The target is phosphoglycerate kinase, an enzyme of glycolysis that makes ATP; the chain used here may be only one domain of it. The binder is a nanobody, a single antibody domain that usually grips its target with three loops, CDR1, CDR2 and CDR3. Structures and outcomes alike are computed: a structure prediction model's interface score, not a laboratory assay, decides whether a variant counts as better or worse.

Target sequence: MGLDMYAYATADTFDAEVDFIPKTAAEIAYWRKHPNLHGWMEKLYYAKGGHDIDFNCANVALTVEDLDRLEADIRAKALPFTEGFFFGESDGSEVEGDLAFIVAARAAIVEGKTVFYTAWW

Starting binder sequence: EVQLQASGGGFVQPGGSLRLSCAASGYTSSRLPMGWFRQAPGKEREFVSAIGPGIPGSTYYADSVKGRFTISRDNSKNTVYLQMNSLRAEDTATYYCAPAWRLRGGGWVPSEDYWGQGTQVTVSS

This is the structural model for those sequences.
Amino acid sequence: MGLDMYAYATADTFDAEVDFIPKTAAEIAYWRKHPNLHGWMEKLYYAKGGHDIDFNCANVALTVEDLDRLEADIRAKALPFTEGFFFGESDGSEVEGDLAFIVAARAAIVEGKTVFYTAWW
Amino acid sequence: EVQLQASGGGFVQPGGSLRLSCAASGYTSSRLPMGWFRQAPGKEREFVSAIGPGIPGSTYYADSVKGRFTISRDNSKNTVYLQMNSLRAEDTATYYCAPAWRLRGGGWVPSEDYWGQGTQVTVSS
């Protein structure tokens, strides 16, 4: 049991930035028990009008502007402190993987793909 | 391109068991959430079970199958399984596998581009 977190790239296009259903997806990043990143994504999800009450198994797209903000927050060690019963803790060791995701996500967007985040817990 | 092939269906008496398999090709390094759906003649498609891409993946079941069905996956074989025990006549349907995504309001839907022919399960005396 625990927080599993994924980023995907898809060639699909959507009318909404949340709660969409992809037809295809390729994984570009994976995290386990990184709750502060999950909390950042949860705030983004609800800011974009997401409707899933638990932000569990729900999708949120990231734009270049979102990635710019996320990268800045990662580098500033400013991801929101976040708790959940099975989420574990963010301990600072995740920064390299977080930045690798940013690189992969930007590359996918340059290729014309949509990048999105989802988590299962 | 991901292609999904469901197999393992058949005829079984009530109370019996079957194990369905869903083999994926083209899942190179991707880990997708996967699910089983079923459709009986004249009825709408119904969610059966889903499994997250993690190890172990989180599992979800329709109320009608909880305690009787078990979803699992073997990522080394790109295969998802559905162990169906204590089968009942109302489990008779064509079973399909696909990537599974949760909708607003808690429903589950497949990625329909992967929707193949399925495998028939018939539970009858």
């Amino acid at each position: 049991m625990g927080l599993d977190m994924y980023a995907y790239a898809t060639a699909d296009t959507f009318d909404a930035e949340v709660d969409f259903i992809p037809k295809t997806a390729a994984e570009i990043a994976y995290w386990r028990k990184h709750p502060n990143l999950h909390g950042w994504m949860e705030k983004l999800y609800y800011a974009k009008g997401g409707h899933d009450i638990d932000f569990n198994c729900a999708n949120v797209a990231l734009t270049v502007e979102d990635l710019d903000r996320l990268e800045a927050d990662i580098r500033a060690k400013a991801l929101p402190f976040t708790e959940g019963f099975f989420f574990g803790e963010s301990d600072g060791s995740e920064v390299e993987g977080d930045l690798a995701f940013i690189v992969a996500a930007r590359a996918a967007i340059v290729e014309g793909k949509t990048v999105f985040y989802t988590a299962w817990w | 391109e991901v292609q999904l092939q469901a197999s393992g269906g058949g005829f079984v008496q009530p109370g019996g068991s079957l194990r369905l398999s869903c083999a994926a090709s083209g899942y190179t390094s991707s880990r997708l959430p996967m699910g089983w759906f079923r459709q009986a003649p004249g009825k709408e498609r119904e969610f059966v079970s889903a499994i997250g891409p993690g190890i172990p993946g989180s599992t979800y079941y329709a109320d009608s199958v909880k305690g009787r069905f078990t979803i699992s996956r073997d990522n080394s074989k790109n295969t998802v399984y559905l162990q169906m025990n204590s089968l009942r006549a109302e489990d008779t349907a064509t079973y399909y596998c696909a990537p599974a995504w949760r909708l607003r309001g808690g429903g589950w839907v497949p990625s329909e581009d992967y929707w193949g022919q399925g495998t028939q399960v018939t539970v009858s005396s």

Residues in both chains are numbered sequentially from the first one shown. The target site combines strands and loops. Tyr6, Tyr8, Phe116 and Trp120 give it aromatic surface, Ile21, Pro22 and Ala25 add smaller nonpolar patches, and charge comes from Asp4, Glu27 and Asp52 on one side of the ledger and Lys23 and Arg32 on the other. The starting binder has no confidently predicted pose on this surface, so at first there are no reliable contacts to reason from.

The first trial makes three substitutions: isoleucine in place of Arg31 and lysine in place of Pro33, both in CDR1, and phenylalanine in place of Trp101 in CDR3. Binding to the target is what is examined for this variant, and the predicted result is a loss relative to the best design so far, which remains the starting binder. Charge leaves position 31 and arrives at 33, while 101 keeps a smaller aromatic ring. With no dependable pose before or after, the contacts cannot say which change matters.

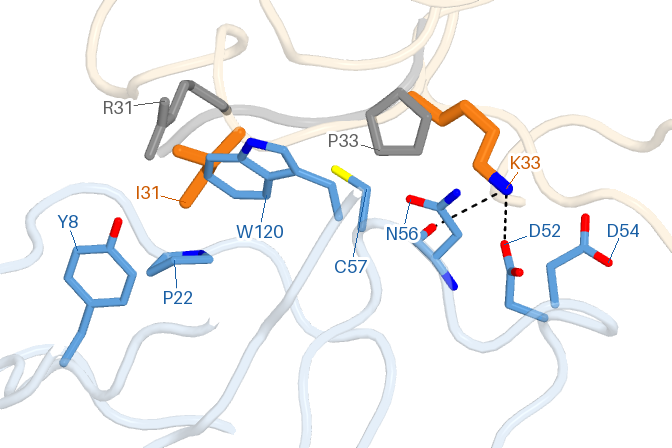
Isoleucine in place of Arg31 and lysine in place of Pro33, near target residues Tyr8, Pro22, Asp52, Asp54, Asn56, Cys57 and Trp120, with the old side chains gray, the new ones orange, the target's residues blue, and the old binder laid onto the new pose. Throughout, dashed lines are the polar contacts of just the one model drawn; the text goes by what most predictions agree on, which may be fewer bonds.

The second trial puts threonine in place of Ser29 in CDR1, leucine in place of Ile51 in CDR2, and aspartate in place of Ser111 in CDR3. All told, this variant is predicted to bind the target more weakly, and the starting binder is kept. The first two swaps are conservative, whereas the third adds a negative charge. Again neither design has a trustworthy pose, so the loss cannot be assigned to any of them.

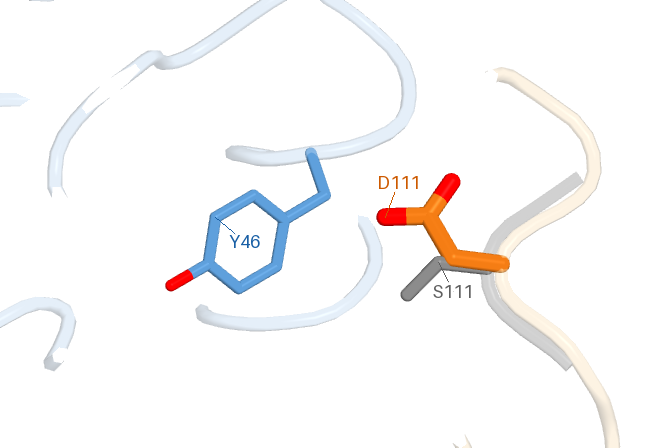
Aspartate in place of Ser111, with target residue Tyr46 and the old binder laid onto the new pose.

The third trial combines leucine in place of Gly54 in CDR2 with glutamate in place of Arg102 and methionine in place of Trp108, both in CDR3. Versus the best design so far, this variant is predicted to bind worse, and the starting binder stays in place. The substitutions add bulk at 54, reverse the charge at 102 and remove an aromatic ring at 108. Any of these could matter, but without a settled pose the contacts do not decide.

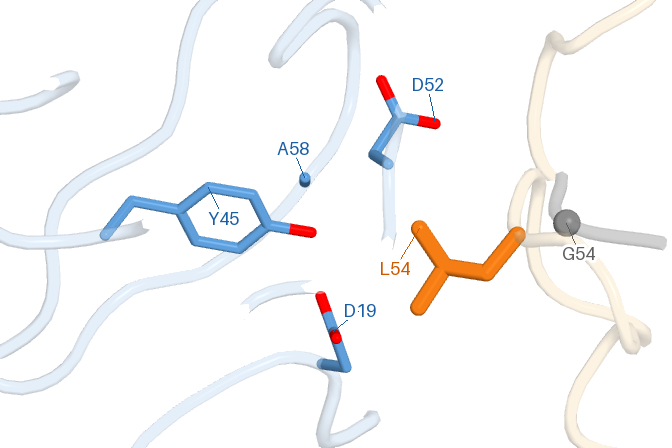
Leucine in place of Gly54, with target residues Asp19, Tyr45, Asp52 and Ala58 and the old binder laid onto the new pose.

The fourth trial makes two CDR3 substitutions, threonine in place of Leu103 and asparagine in place of Tyr114. Carrying them, the binder is predicted to form a far stronger interaction than the best design so far, and both are carried forward. A confident pose now appears, with the binder's Trp101 and Arg102 well engaged. Yet Thr103 only grazes the target's Ile21, and Asn114 has no steady contact. Direct contacts at the two positions therefore do not explain the gain, nor can it be divided between them.

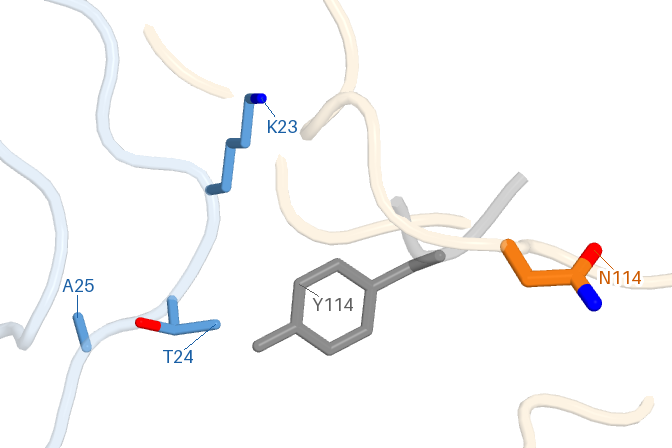
Asparagine in place of Tyr114, with target residues Lys23, Thr24 and Ala25.

The fifth trial is a single substitution, glutamine in place of Arg102 in CDR3. The complex formed by the target and this variant is likely looser than with the best design so far, which is retained. Arg102 forms a salt bridge with the target's Asp52, a side-chain hydrogen bond to the backbone of Asn56, and packing against Cys57; Gln102 keeps only the packing. Elsewhere, the binder's Ser111 gains packing on Lys23, while Tyr60 loses a hydrogen bond to the backbone of Trp121. The likely reason is charge: glutamine is polar but neutral, so it cannot pair with Asp52 as arginine does.

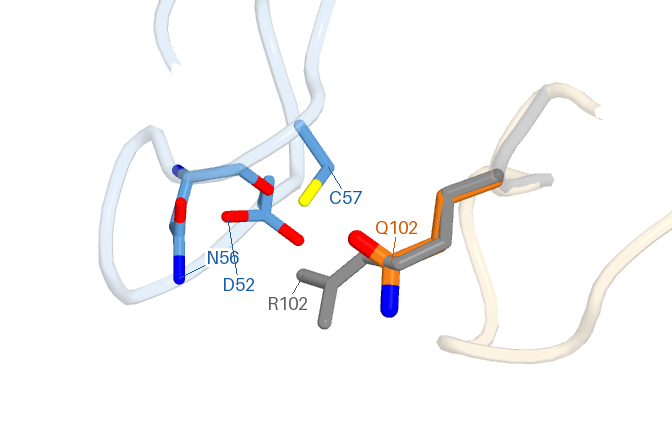
Glutamine in place of Arg102, with target residues Asp52, Asn56 and Cys57.

The sixth trial changes three CDR3 residues: tyrosine in place of Trp101, phenylalanine in place of Trp108, and methionine in place of Ser111. Binding to the target is again what is examined, and the predicted result is a large loss, so the best design so far is unchanged. Beforehand, Trp101 packs on the target's Ile21, Pro22, Ala25 and Phe116 and hydrogen-bonds to the backbone of Pro22. Trp108 packs on Cys57 and Trp120, and the side chain of Ser111 hydrogen-bonds to the backbone of Lys23. Afterward no confident pose remains. Smaller rings and a nonpolar residue at 111 may all contribute, but this trial cannot separate them.

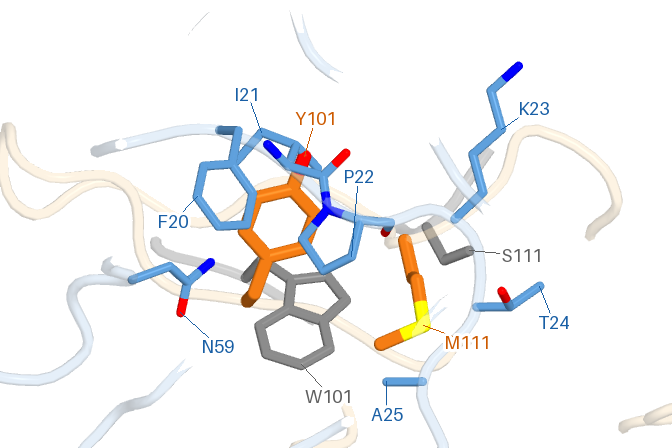
Tyrosine in place of Trp101 and methionine in place of Ser111, with target residues Phe20, Ile21, Pro22, Lys23, Thr24, Ala25 and Asn59 and the variant laid onto the earlier design's pose.

The seventh trial tests position 111 alone, with leucine in place of Ser111. All told, the variant is predicted to bind the target far more weakly, and the serine is kept. Its side-chain hydrogen bond to the backbone of Lys23 disappears along with the confident pose. Leucine is larger and nonpolar, so it cannot replace that bond, which probably accounts for at least part of the loss.

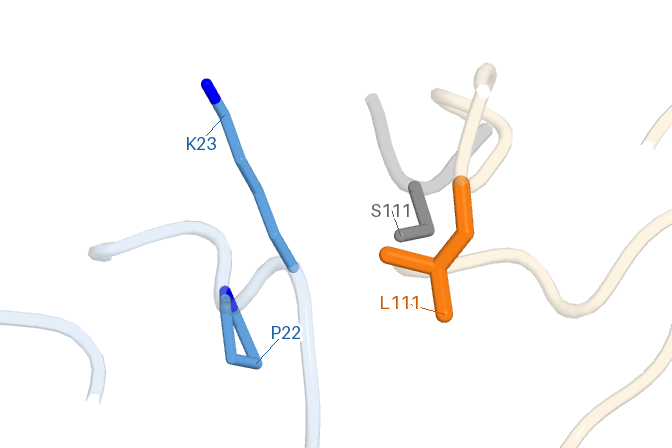
Leucine in place of Ser111, with target residues Pro22 and Lys23.

The eighth trial isolates position 101, with phenylalanine in place of Trp101. Versus the best design so far, this variant is predicted to bind far worse, and tryptophan stays. The old side chain covers Ile21, Pro22, Ala25 and Phe116 while hydrogen-bonding to the backbone of Pro22; the new one has no confident placement. Phenylalanine remains aromatic, but it is smaller and has no polar group, so it likely fills the patch less well and cannot make the hydrogen bond.

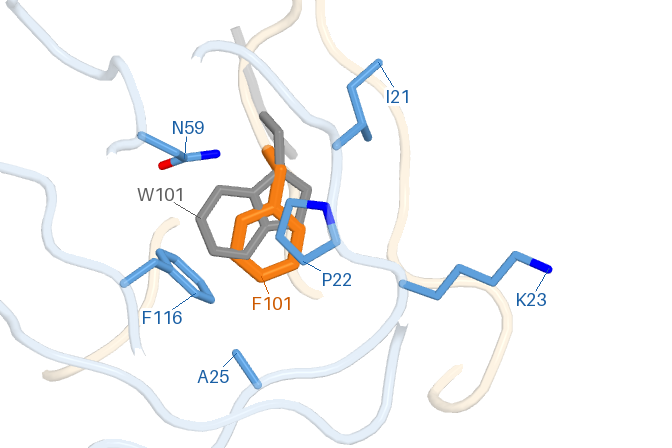
Phenylalanine in place of Trp101, with target residues Ile21, Pro22, Lys23, Ala25, Asn59 and Phe116.

The ninth trial places alanine in place of Val109 in CDR3. Carrying this substitution, the binder is predicted to form a stronger interaction than the best design so far, and alanine is carried forward. Both side chains pack on the target's Ile21. Around them, Trp101 adds packing on Tyr8 and Ser111 adds packing on Lys23, though Tyr60 loses its hydrogen bond to the backbone of Trp121. Perhaps the smaller side chain lets its neighbors sit closer, but the contacts only hint at this.

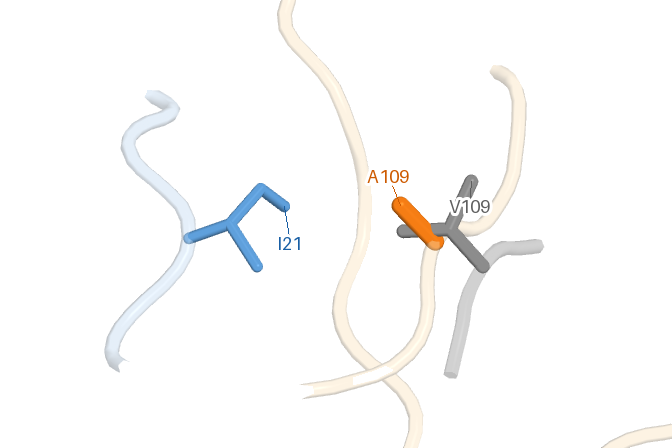
Alanine in place of Val109, with target residue Ile21.

The tenth trial joins tryptophan in place of Tyr27 and glutamine in place of Arg31, both in CDR1, with glycine in place of Arg102 in CDR3. The complex formed by the target and this variant is likely much looser than with the best design so far, which is kept. Position 27 has no steady contact either way. Arg31 packs on Tyr6, Glu27 and Tyr30, forms a salt bridge with Glu27, and uses its backbone to hydrogen-bond to Tyr8 and Glu27; Gln31 retains only the backbone bond to Tyr8. At 102, the salt bridge with Asp52 and the packing on Cys57 give way to a backbone-to-backbone hydrogen bond with Cys57. Ser30 and Ser58 also lose hydrogen bonds to the target's backbone, and a new salt bridge between the binder's Asp113 and Lys23 does not offset the changes. Losing two positive charges that face acidic residues is a plausible cause, though the shares are unknown.

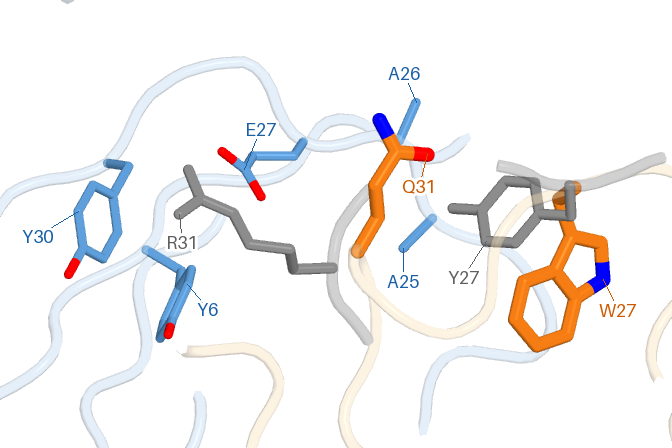
Tryptophan in place of Tyr27 and glutamine in place of Arg31, with target residues Tyr6, Ala25, Ala26, Glu27 and Tyr30.

The eleventh trial uses methionine in place of Pro53 in CDR2, with tyrosine in place of Arg102 and leucine in place of Pro110 in CDR3. Binding to the target is examined once more, and the predicted result is a large loss; nothing is carried forward. Pro53 had packed on Tyr6 and Trp120, Arg102 had held Asp52 and Cys57, and Pro110 had touched Ile21 only lightly. No confident pose survives. Tyrosine cannot supply arginine's positive charge, which may contribute, but the other two changes cannot be excluded.

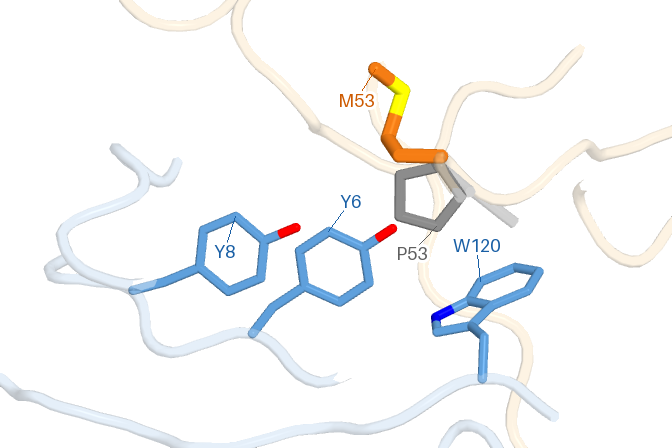
Methionine in place of Pro53, with target residues Tyr6, Tyr8 and Trp120.

The twelfth trial changes three CDR2 residues: phenylalanine in place of Gly52, aspartate in place of Gly57, and lysine in place of Ser58. All told, this variant is predicted to bind the target far more strongly, and all three are carried forward. Gly52 had only brushed Trp120, whereas Phe52 packs on Cys57 and Trp120. Ser58 had hydrogen-bonded to the backbone of Trp121; Lys58 instead reaches the backbone of Gly2, forms a salt bridge with Asp4, and packs on Trp120 and Trp121. Asp57, like the glycine before it, has no steady contact. The backbones of Pro53 and Ile55 gain hydrogen bonds, to Tyr6 and Trp120 and to Asp4 respectively, while Pro53 loses packing on Tyr6 and Tyr60 loses packing on Trp120. Added aromatic surface and a well-placed positive charge likely help, but the trial does not rank them.

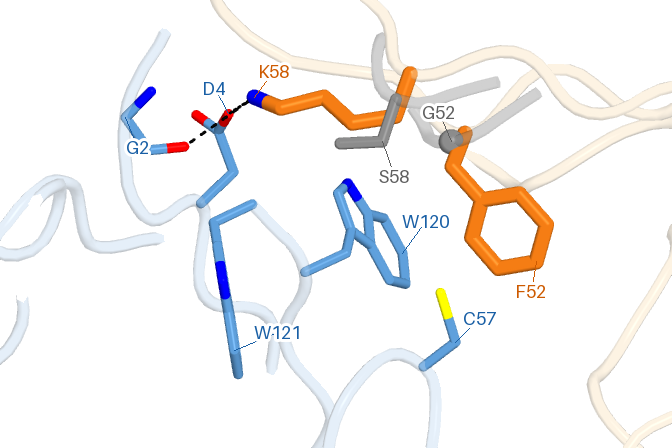
Phenylalanine in place of Gly52 and lysine in place of Ser58, with target residues Gly2, Asp4, Cys57, Trp120 and Trp121.

The thirteenth trial puts alanine in place of Gly54 in CDR2. Versus the best design so far, this variant is predicted to bind far worse, and glycine is kept. Gly54 lightly touches Asp4 and Tyr6, while Ala54 packs on Asp4. Pro53 regains packing on Tyr6, but Ser30 loses packing on Glu27, the backbone of Arg31 loses its hydrogen bond to Glu27, and Tyr60 loses packing on Cys57. Even one small side chain may crowd this spot and disturb its surroundings.

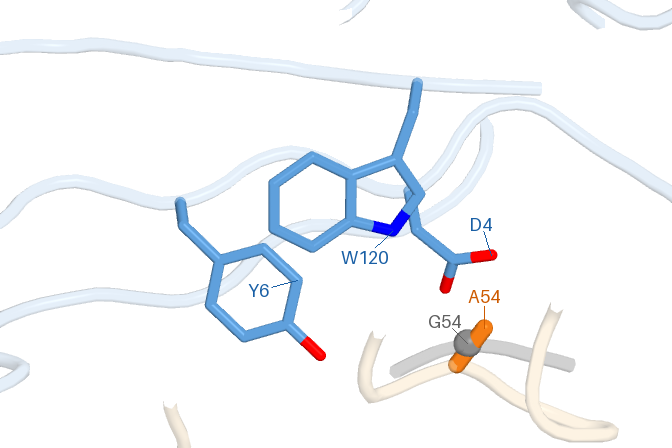
Alanine in place of Gly54, with target residues Asp4, Tyr6 and Trp120.

The fourteenth trial combines leucine in place of Ser30 in CDR1, methionine in place of Phe52 in CDR2, and asparagine in place of Trp101 in CDR3. Carrying these, the binder is predicted to form a far weaker interaction than the best design so far, which stands. Ser30 had packed on Ala26 and Glu27 and hydrogen-bonded to the backbone of Glu27, Phe52 had packed on Cys57 and Trp120, and Trp101 had covered Tyr8, Ile21, Pro22, Ala25 and Phe116. The confident pose is lost. Two aromatic rings are gone from a largely nonpolar surface, a likely but unseparated cause.

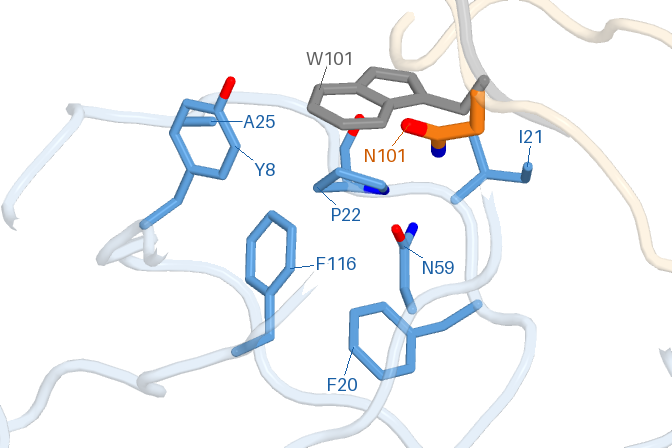
Asparagine in place of Trp101, with target residues Tyr8, Phe20, Ile21, Pro22, Ala25, Asn59 and Phe116 and the variant laid onto the earlier design's pose.

The fifteenth trial is valine in place of Pro33 in CDR1. The complex formed by the target and this variant is likely much looser than with the best design so far, so proline remains. Pro33 packs on Trp120, and Val33 has no confident placement. Valine is also nonpolar and of similar size, so the contacts offer no ready explanation.

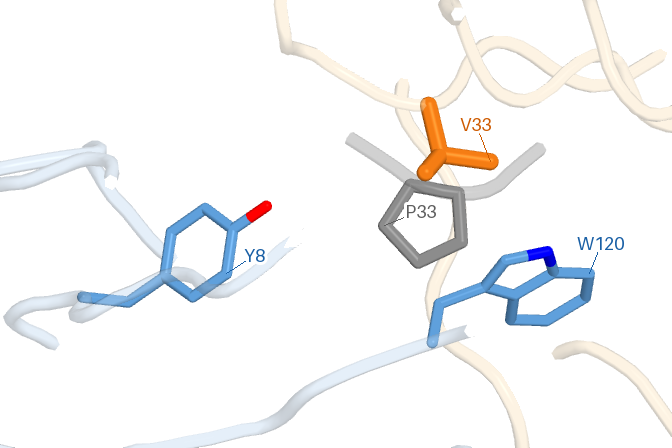
Valine in place of Pro33, with target residues Tyr8 and Trp120.

The sixteenth trial makes phenylalanine in place of Leu32 in CDR1, with tryptophan in place of Phe52 and arginine in place of Ile55 in CDR2. Binding to the target is examined, and the predicted result is a large loss, leaving the best design so far as it was. Leu32 had packed on Tyr8 and Ala25, and Phe52 on Cys57 and Trp120. Ile55 had packed on Arg32, with its backbone hydrogen-bonded to Asp4 and Arg32. No confident pose remains. Arginine at 55 would bring like charge toward the target's Arg32, a possible cause, though the two larger aromatic side chains may matter too.

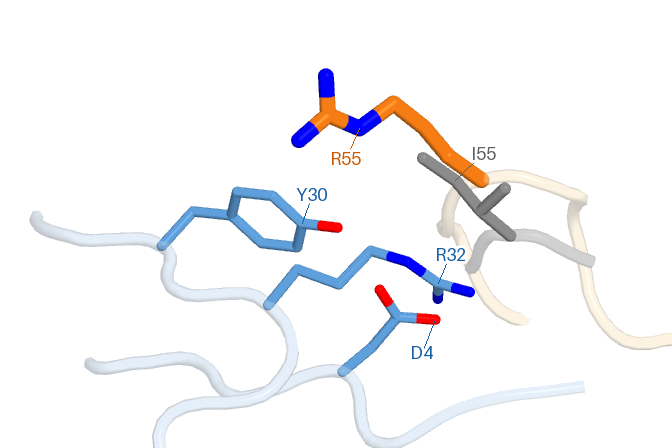
Arginine in place of Ile55, with target residues Asp4, Tyr30 and Arg32.

The seventeenth trial replaces two CDR1 neighbors, with methionine in place of Arg31 and methionine in place of Leu32. All told, this variant is predicted to bind the target far more weakly, and neither change is carried forward. Met32 keeps leucine's packing on Tyr8 and Ala25. Met31 keeps packing on Tyr6 and the backbone hydrogen bond to Tyr8, but loses the salt bridge and every other contact with Glu27, as well as packing on Tyr30. Ser30 also lets go of Glu27, and the backbone of Pro53 loses its bond to Tyr6. Trp101 gains contacts with Pro22 and Asn59, and Asp113 gains a salt bridge with Lys23, without rescuing the prediction. Methionine's lack of charge at 31 is the likeliest reason, though both positions changed.

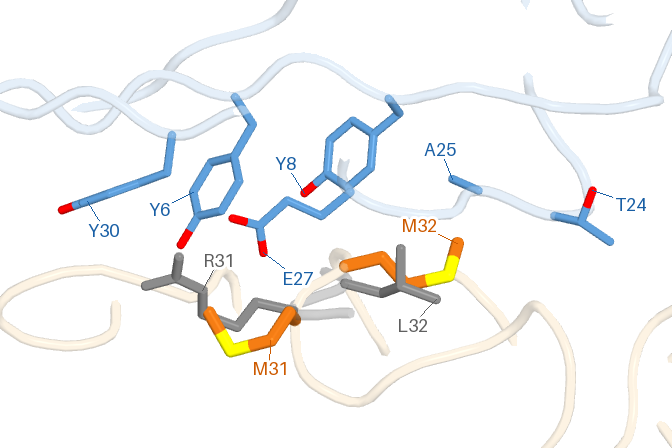
Methionine in place of Arg31 and methionine in place of Leu32, with target residues Tyr6, Tyr8, Thr24, Ala25, Glu27 and Tyr30.

The best design overall is the one from the twelfth trial, which also carries the substitutions kept from the fourth and ninth. It is predicted to bind far better than the starting binder, with a confident pose.

Final binder sequence: EVQLQASGGGFVQPGGSLRLSCAASGYTSSRLPMGWFRQAPGKEREFVSAIFPGIPDKTYYADSVKGRFTISRDNSKNTVYLQMNSLRAEDTATYYCAPAWRTRGGGWAPSEDNWGQGTQVTVSS

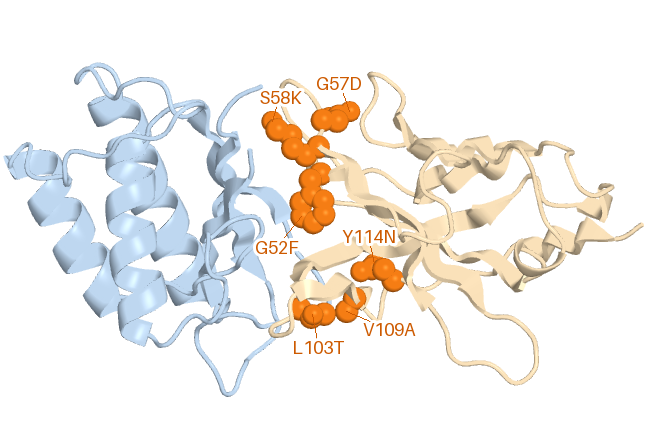
The whole final complex, with the target in pale blue, the binder in pale orange, and the side chains that differ from the start shown as orange spheres.

What the predictions favor is a binder that matches both the greasy and the charged parts of this site. Position 101 is the clearest anchor: it wants tryptophan against Tyr8, Ile21, Pro22, Ala25 and Phe116, since phenylalanine alone is costly and tyrosine and asparagine fail in company. Position 111 favors a small polar serine beside Lys23; leucine alone is costly there.

Positive charge suits three places. Arginine at 102 faces Asp52, and losing its charge to glutamine alone weakens the prediction. Arginine at 31 faces Glu27, and lysine at 58 faces Asp4, though the evidence for these two comes only from combined substitutions. Phenylalanine at 52 comes with a large gain and offers an aromatic face to Trp120, but it too was never tested alone.

Some positions reward restraint. Glycine at 54 and proline at 33 are best left alone, as even alanine and valine, respectively, are predicted to be costly. At 109, alanine is preferred to valine. Threonine at 103 and asparagine at 114 are worth keeping as a pair, even though their contacts do not show why. The things to avoid are shrinking the tryptophan at 101, neutralizing the arginine at 102, putting a bulky nonpolar side chain at 111, adding bulk at 54 and, more tentatively, placing positive charge at 55 near Arg32.